Scientist: The target is a DUF1579 domain-containing protein from Saccharothrix.

Target sequence: MTKPLDRRSMLRVSALTGLVGAAGVGTVAPALADPRRPDGAGPDGNSPDGTGRDGTGTNRLRRIPGLWEATLVIQEQQRRELALWNLSEDGMFLHTGDNGGTGFGRWERSGLSTFTVTFREFVLTAEGALEGQLRIRETCTFTGADTIEVSSVARFFTPEGSLLGTFHATGTGSRVND

Starting binder: MSIKEIEKEFVEKAEELVSNSSPEEAEKKGQELIRKFIDENGVPDRFQQRFYYLLLIVLHKLRKS

Modelled complex:
Amino acid sequence: MTKPLDRRSMLRVSALTGLVGAAGVGTVAPALADPRRPDGAGPDGNSPDGTGRDGTGTNRLRRIPGLWEATLVIQEQQRRELALWNLSEDGMFLHTGDNGGTGFGRWERSGLSTFTVTFREFVLTAEGALEGQLRIRETCTFTGADTIEVSSVARFFTPEGSLLGTFHATGTGSRVND
Amino acid sequence: MSIKEIEKEFVEKAEELVSNSSPEEAEKKGQELIRKFIDENGVPDRFQQRFYYLLLIVLHKLRKS
Repeated sequence: MTKPLDRRSMLRVSALTGLVGAAGVGTVAPALADPRRPDGAGPDGNSPDGTGRDGTGTNRLRRIPGLWEATLVIQEQQRRELALWNLSEDGMFLHTGDNGGTGFGRWERSGLSTFTVTFREFVLTAEGALEGQLRIRETCTFTGADTIEVSSVARFFTPEGSLLGTFHATGTGSRVND
Repeated sequence: MSIKEIEKEFVEKAEELVSNSSPEEAEKKGQELIRKFIDENGVPDRFQQRFYYLLLIVLHKLRKS
């Protein structure tokens, strides 16, 4: 059985180290700062100037929960991973990758246009025995209402908890609007 | 050749390589071995990440001895 020879990998760059790690915001996401106040508002009481647009701050928050599709380039593995994410309202995070791996964790807002994800994924042998565990931290930055950039650091551990190594990835994600 | 057989052959070659190399050289040479092994055996994309995990396991075991 010949699966397609996947030469899409970055063979020549597989020895790279130290791509953007846990440094978070890797690119500028424009803050939504265009809250035009209708200046035709009536006198004085019409626009509760308790800084309505800016006074709530939360009106600029990007909406995080939902179903997302992400594409990550894993520097050390010369591999592009396609993943589906479920970010629940209560902060739970579910990940499944095109390699069949499943991860569970949490997401947490970290700024107006940023959130972080911390999750774990078991690594199994072909026979299904536990070989290790990945512990992954991602920083996500909105680039539009339904698009993000992702920076990821994954640490690989033995079942006994010893650190075996670290992988770095970057990528993008889009909200699935079906 | 099955992916299990390919993985076994990789581990054997990696163990020999690491045993005959300094710690700094072992990781670099191991990564080069991964690329060569993947290319020569036509390892499908979804299985390629396994070899990076296997190399780290080999390095860990031999560093402890």

Colleague: All structures and binding effects here are computed, not measured.

Scientist: What do the binder substitutions Q31→T, D39→N, R50→L and Y53→R do in the first round?

Colleague: Predicted affinity is much lower, and no reliable complex emerges. R50 loses its means of salt-bridging target E131, and a charge replaces the ring lying against target V123, L134, F156 and F167. Either could hurt, though neither is tested alone.

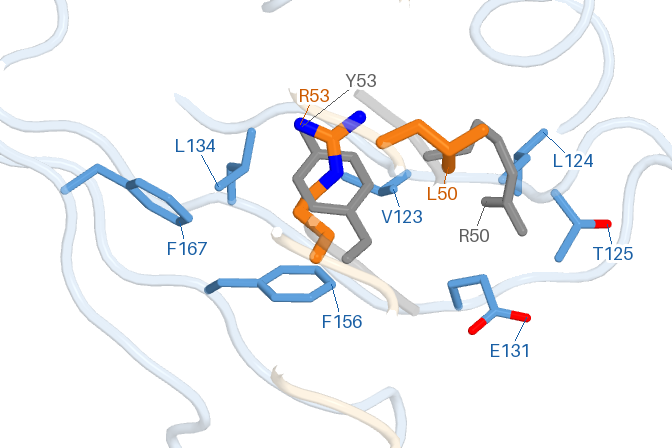
Y53→R and R50→L near target V123, E131 and F156, with old side chains gray, new ones orange and target residues blue. Only one of the repeated predictions is pictured each time, with dashes for its possible hydrogen bonds; the text follows the consensus of the predictions, so the two can differ.

Scientist: What about R35→F alone?

Colleague: It lowers predicted affinity. This helix 2 position goes from grazing target Q78 to resting against target M10, but the binder shifts and D45 loses its salt bridge to target R79, which may outweigh the new contact.

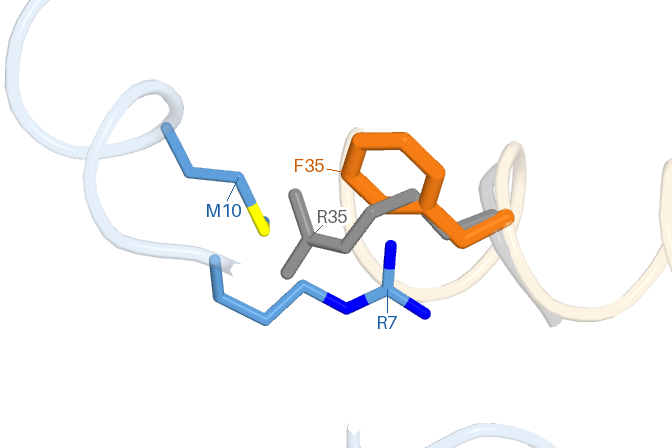
R35→F near target R7 and M10, with the old binder overlaid on the new pose.

Scientist: And F47→W, in helix 3?

Colleague: Predicted affinity is lower. Neither ring touches the target steadily, so the effect is probably indirect. As the binder moves, Q48 gains a hydrogen bond to the backbone of target Q77, while D45 separates from target R79.

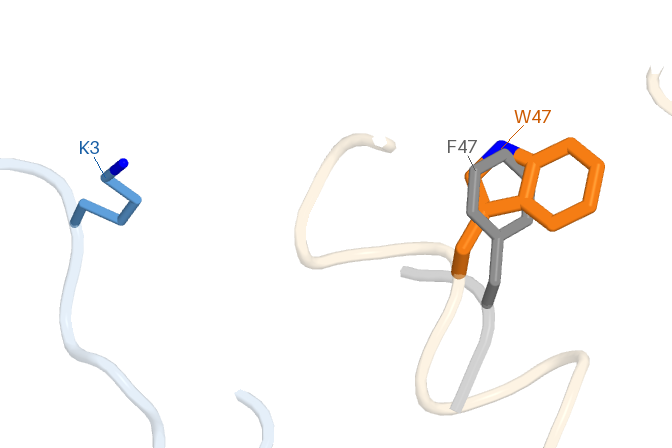
F47→W with target K3.

Scientist: How do D45→E, Q48→E and Y53→F fare?

Colleague: Together they lower predicted affinity and leave the binding geometry uncertain. The substitutions lengthen the acid paired with target R79, add another acid nearby and remove a hydroxyl. Their effects can't be separated.

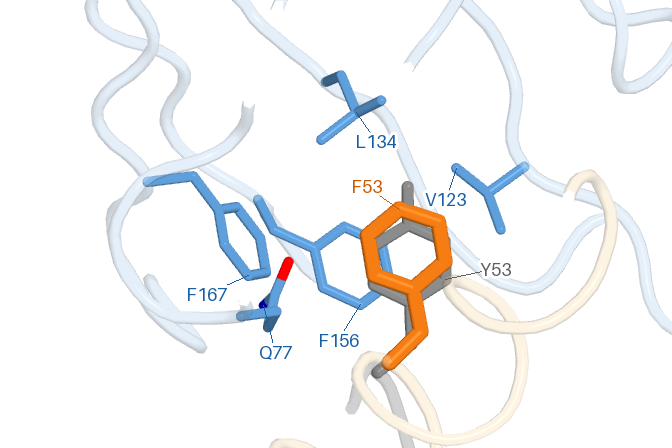
Y53→F near target V123, L134, F156 and F167.

Scientist: What about R35→D, D45→R and Q49→T?

Colleague: Predicted affinity falls sharply, with no dependable placement of the binder. Arginine at 45 could repel target R79, and threonine may be too short to keep Q49's contacts with target Q77 and N99.

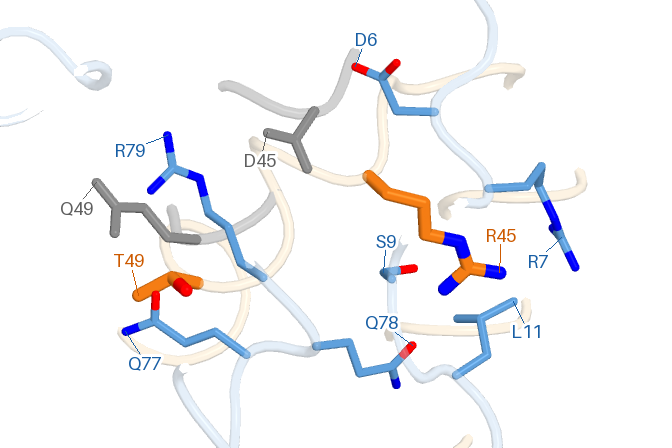
Q49→T and D45→R overlaid on the parent's pose, near target Q77, Q78 and R79.

Scientist: What happens with L54→K?

Colleague: Predicted affinity is higher, and this becomes the parent sequence. Leucine only brushes target E131, whereas lysine lies along it and forms a salt bridge, taking over from R50. That charge match probably helps, as may a new contact between binder I57 and target F156.

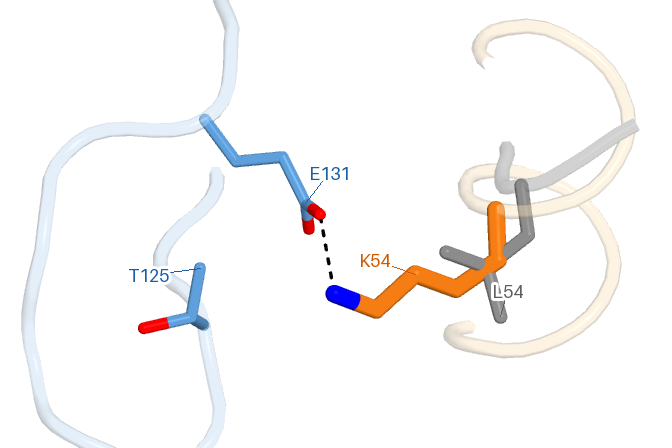
L54→K beside target T125 and E131.

Scientist: From that parent, what do K4→H, E27→Y and Q48→T do?

Colleague: They give lower predicted affinity. In helix 1, histidine keeps K4's contact with target A126 but lets go of E127, perhaps because it is shorter and mostly uncharged. Y27 has no lasting contact, and T48 settles against target R79.

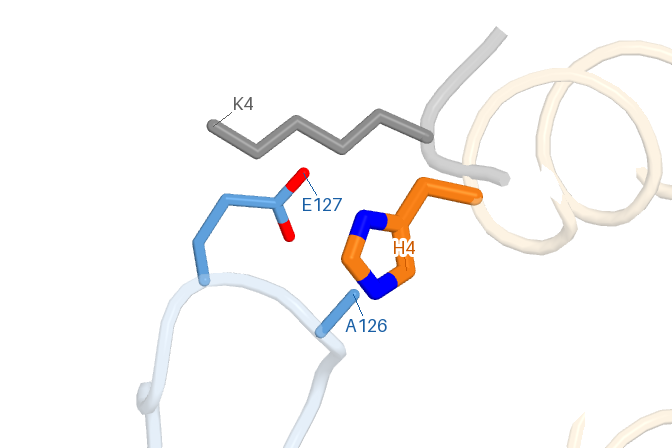
K4→H beside target A126 and E127.

Scientist: And E27→P, R50→H, L56→H and L59→Y?

Colleague: Predicted affinity is far lower. H56 keeps target F156 and F167 but loses L164, and its polar ring may suit that greasy surface poorly. Proline could also disturb helix 2. H50 gains a hydrogen bond to the backbone of target L124, but D45's salt bridge disappears.

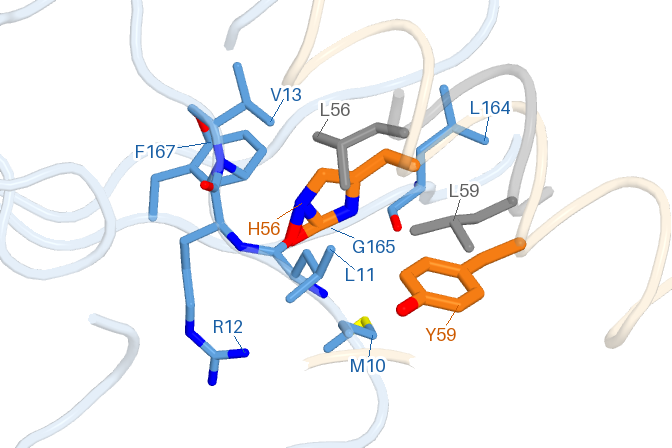
L56→H and L59→Y with target M10, L11, L164 and F167.

Scientist: How about E7→V, Q31→I, D45→K and K54→I?

Colleague: A large drop in predicted affinity follows, and the modelled complex is unreliable. Both salt bridges, to target R79 and E131, become impossible: K45 has the same charge as R79, and I54 has none. That plausibly contributes.

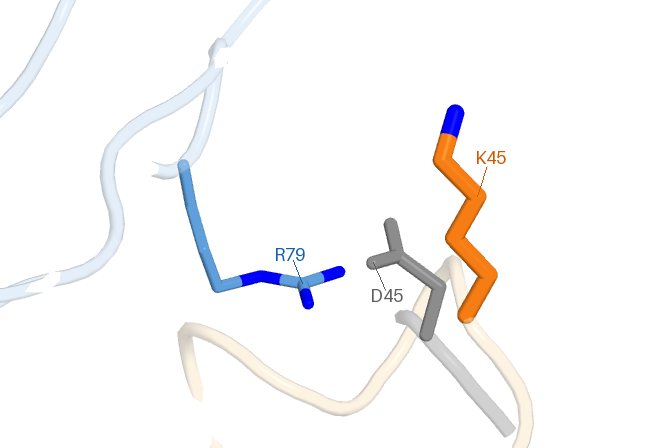
D45→K overlaid on the parent's pose, beside target R79.

Scientist: What comes of K13→Q, Q31→R, R35→F and D45→H?

Colleague: Predicted affinity rises, so all four enter the parent sequence. D45 pairs with target R79 but sits near the like-charged D98. Histidine instead hydrogen-bonds to D98 and the backbone of target R80, and binder R46 now meets target N99. Q13 stays clear of the target, while R31 and F35 only skim it. Relieving the repulsion is a plausible explanation, though H45 is never tested alone.

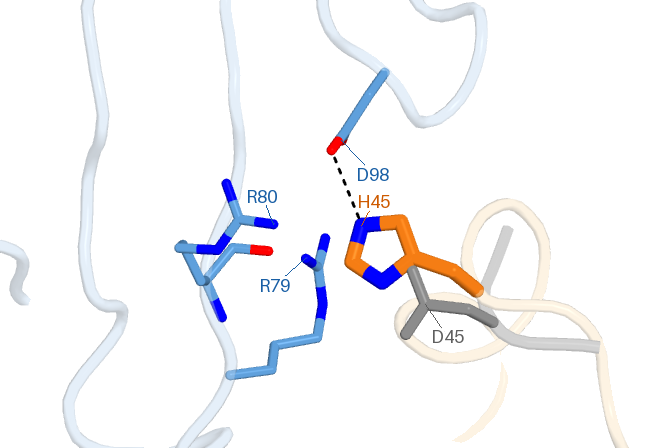
D45→H with target R79, R80 and D98.

Scientist: What does Q49→L do?

Colleague: It makes predicted affinity much lower. Glutamine hydrogen-bonds to target R79 and rests against N99, while leucine touches target I74 instead. Binder Y52 also loses its hydrogen bond to the backbone of target Q77. This polar pocket seems to need glutamine's amide.

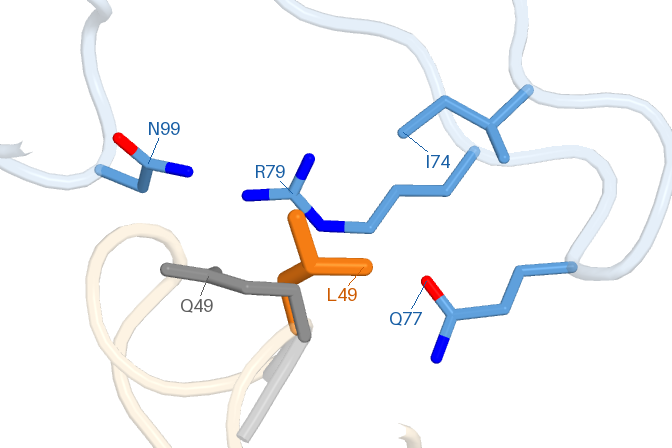
Q49→L among target I74, Q77, R79 and N99.

Scientist: And I3→V, K54→I and L56→Y?

Colleague: Predicted affinity drops steeply. I54 loses hold of target E131, and R50 reclaims that salt bridge, apparently without compensating. The bulkier Y56 also loses leucine's contact with target F156. Position 3 stays outside the interface.

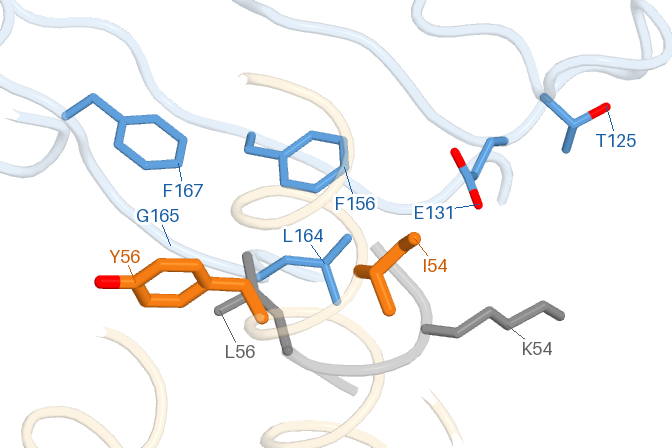
L56→Y and K54→I with target E131, F156, L164 and F167.

Scientist: What about Y52→F, Y53→F and H60→Y?

Colleague: Predicted affinity is higher, making this the new parent sequence. Y60 keeps histidine's contact with target L164, extends to T158 and hydrogen-bonds to S162. F52 gives up a hydrogen bond but stays against target Q77 and F167, and binder Q49 now bonds to Q77. F53 keeps the same hydrophobic neighbors, so its hydroxyl looks dispensable here. Y60's reach may explain the gain, but the three share the credit.

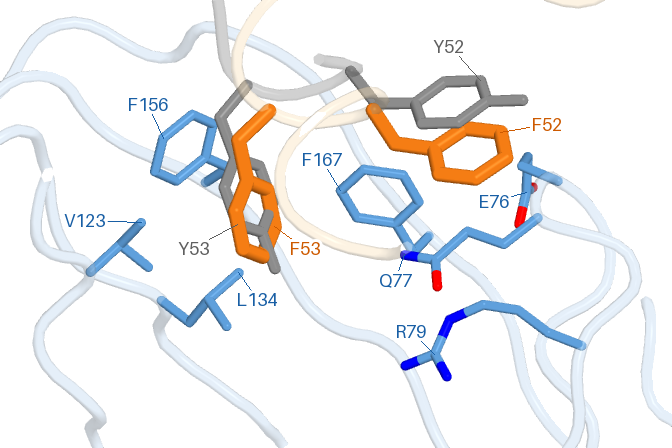
Y53→F and Y52→F against target Q77, V123, L134, F156 and F167.

Scientist: How does K54→F fare?

Colleague: Predicted affinity is much lower. The ring still lies against target E131 but cannot form a salt bridge. Since leucine also does less well than lysine, charge appears to matter more than bulk here.

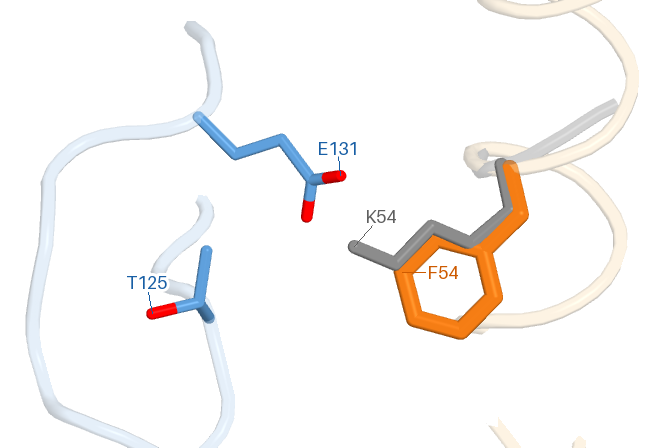
K54→F beside target T125 and E131.

Scientist: And K36→E, R46→Y and L56→Y?

Colleague: They lower predicted affinity, and the contacts don't explain why. Y56 keeps leucine's partners, Y46 adds target G100 to N99, and position 36 makes no steady contact.

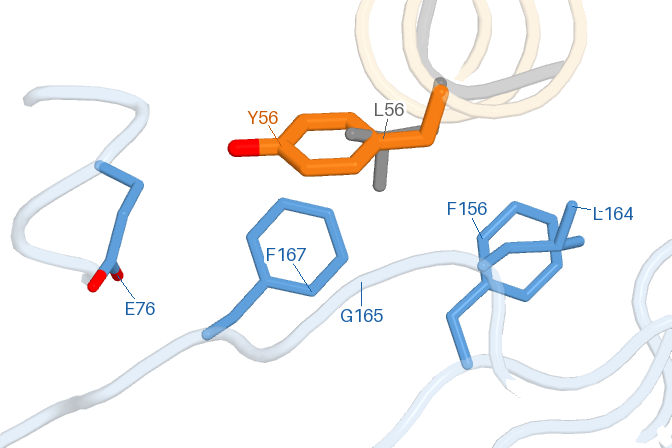
L56→Y near target F156, L164, G165 and F167.

Scientist: What about R31→Q, F35→L, Q49→R and F52→L?

Colleague: Predicted affinity comes out lower. R49 trades hydrogen bonds with target Q77 and N99 for salt bridges with E81 and E121. L35 loses the ring's contact with target Q77 and Q78, and Y60 slips off target T158, while L52 keeps its partners. The new charge pairs seem not to offset the losses.

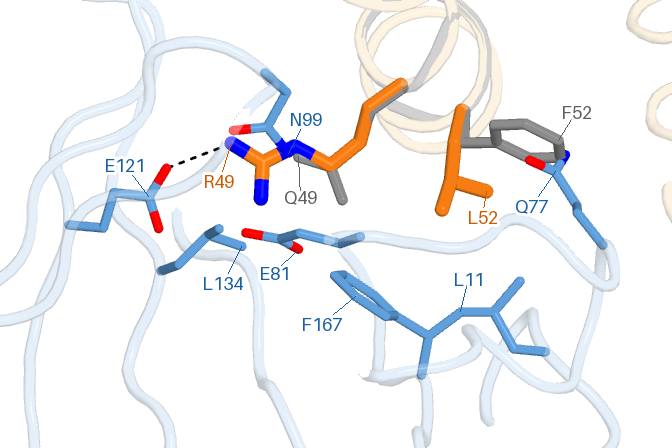
Q49→R and F52→L with target Q77, E81, N99, E121 and F167.

Scientist: Which design is best overall?

Colleague: The one from round 13, with far higher predicted affinity than the start and a confidently modelled interface.

Final binder: MSIKEIEKEFVEQAEELVSNSSPEEAEKKGRELIFKFIDENGVPHRFQQRFFFKLLIVLYKLRKS

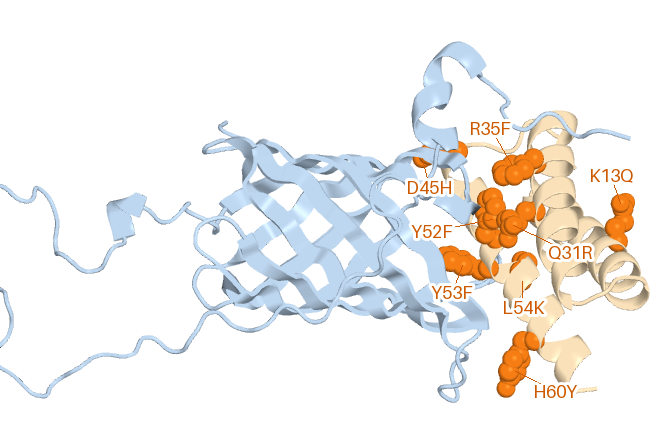
The final complex, with the target pale blue, the binder pale orange and side chains that differ from the start as orange spheres.

Scientist: So what does this target want from a binder?

Colleague: The predictions favor a hydrophobic face on helix 3, with F52, F53, L56 and I57 covering the target patch around V123, L134, F156, L164 and F167. Beside it, they favor tyrosine at 60 reaching target S162, lysine at 54 pairing with target E131, and glutamine at 49 bonding to target Q77 and N99, the last two positions being supported by single substitutions. Binder H45 meets target D98, K4 pairs with target E127, and F35 covers target Q77 and Q78, although F35 alone lowers predicted affinity in the starting design.

They disfavor hydrophobic residues at 49 or 54 and tryptophan at 47. More tentatively, since these come only in combinations, they disfavor arginine at 53, histidine or tyrosine at 56, and lysine or arginine at 45.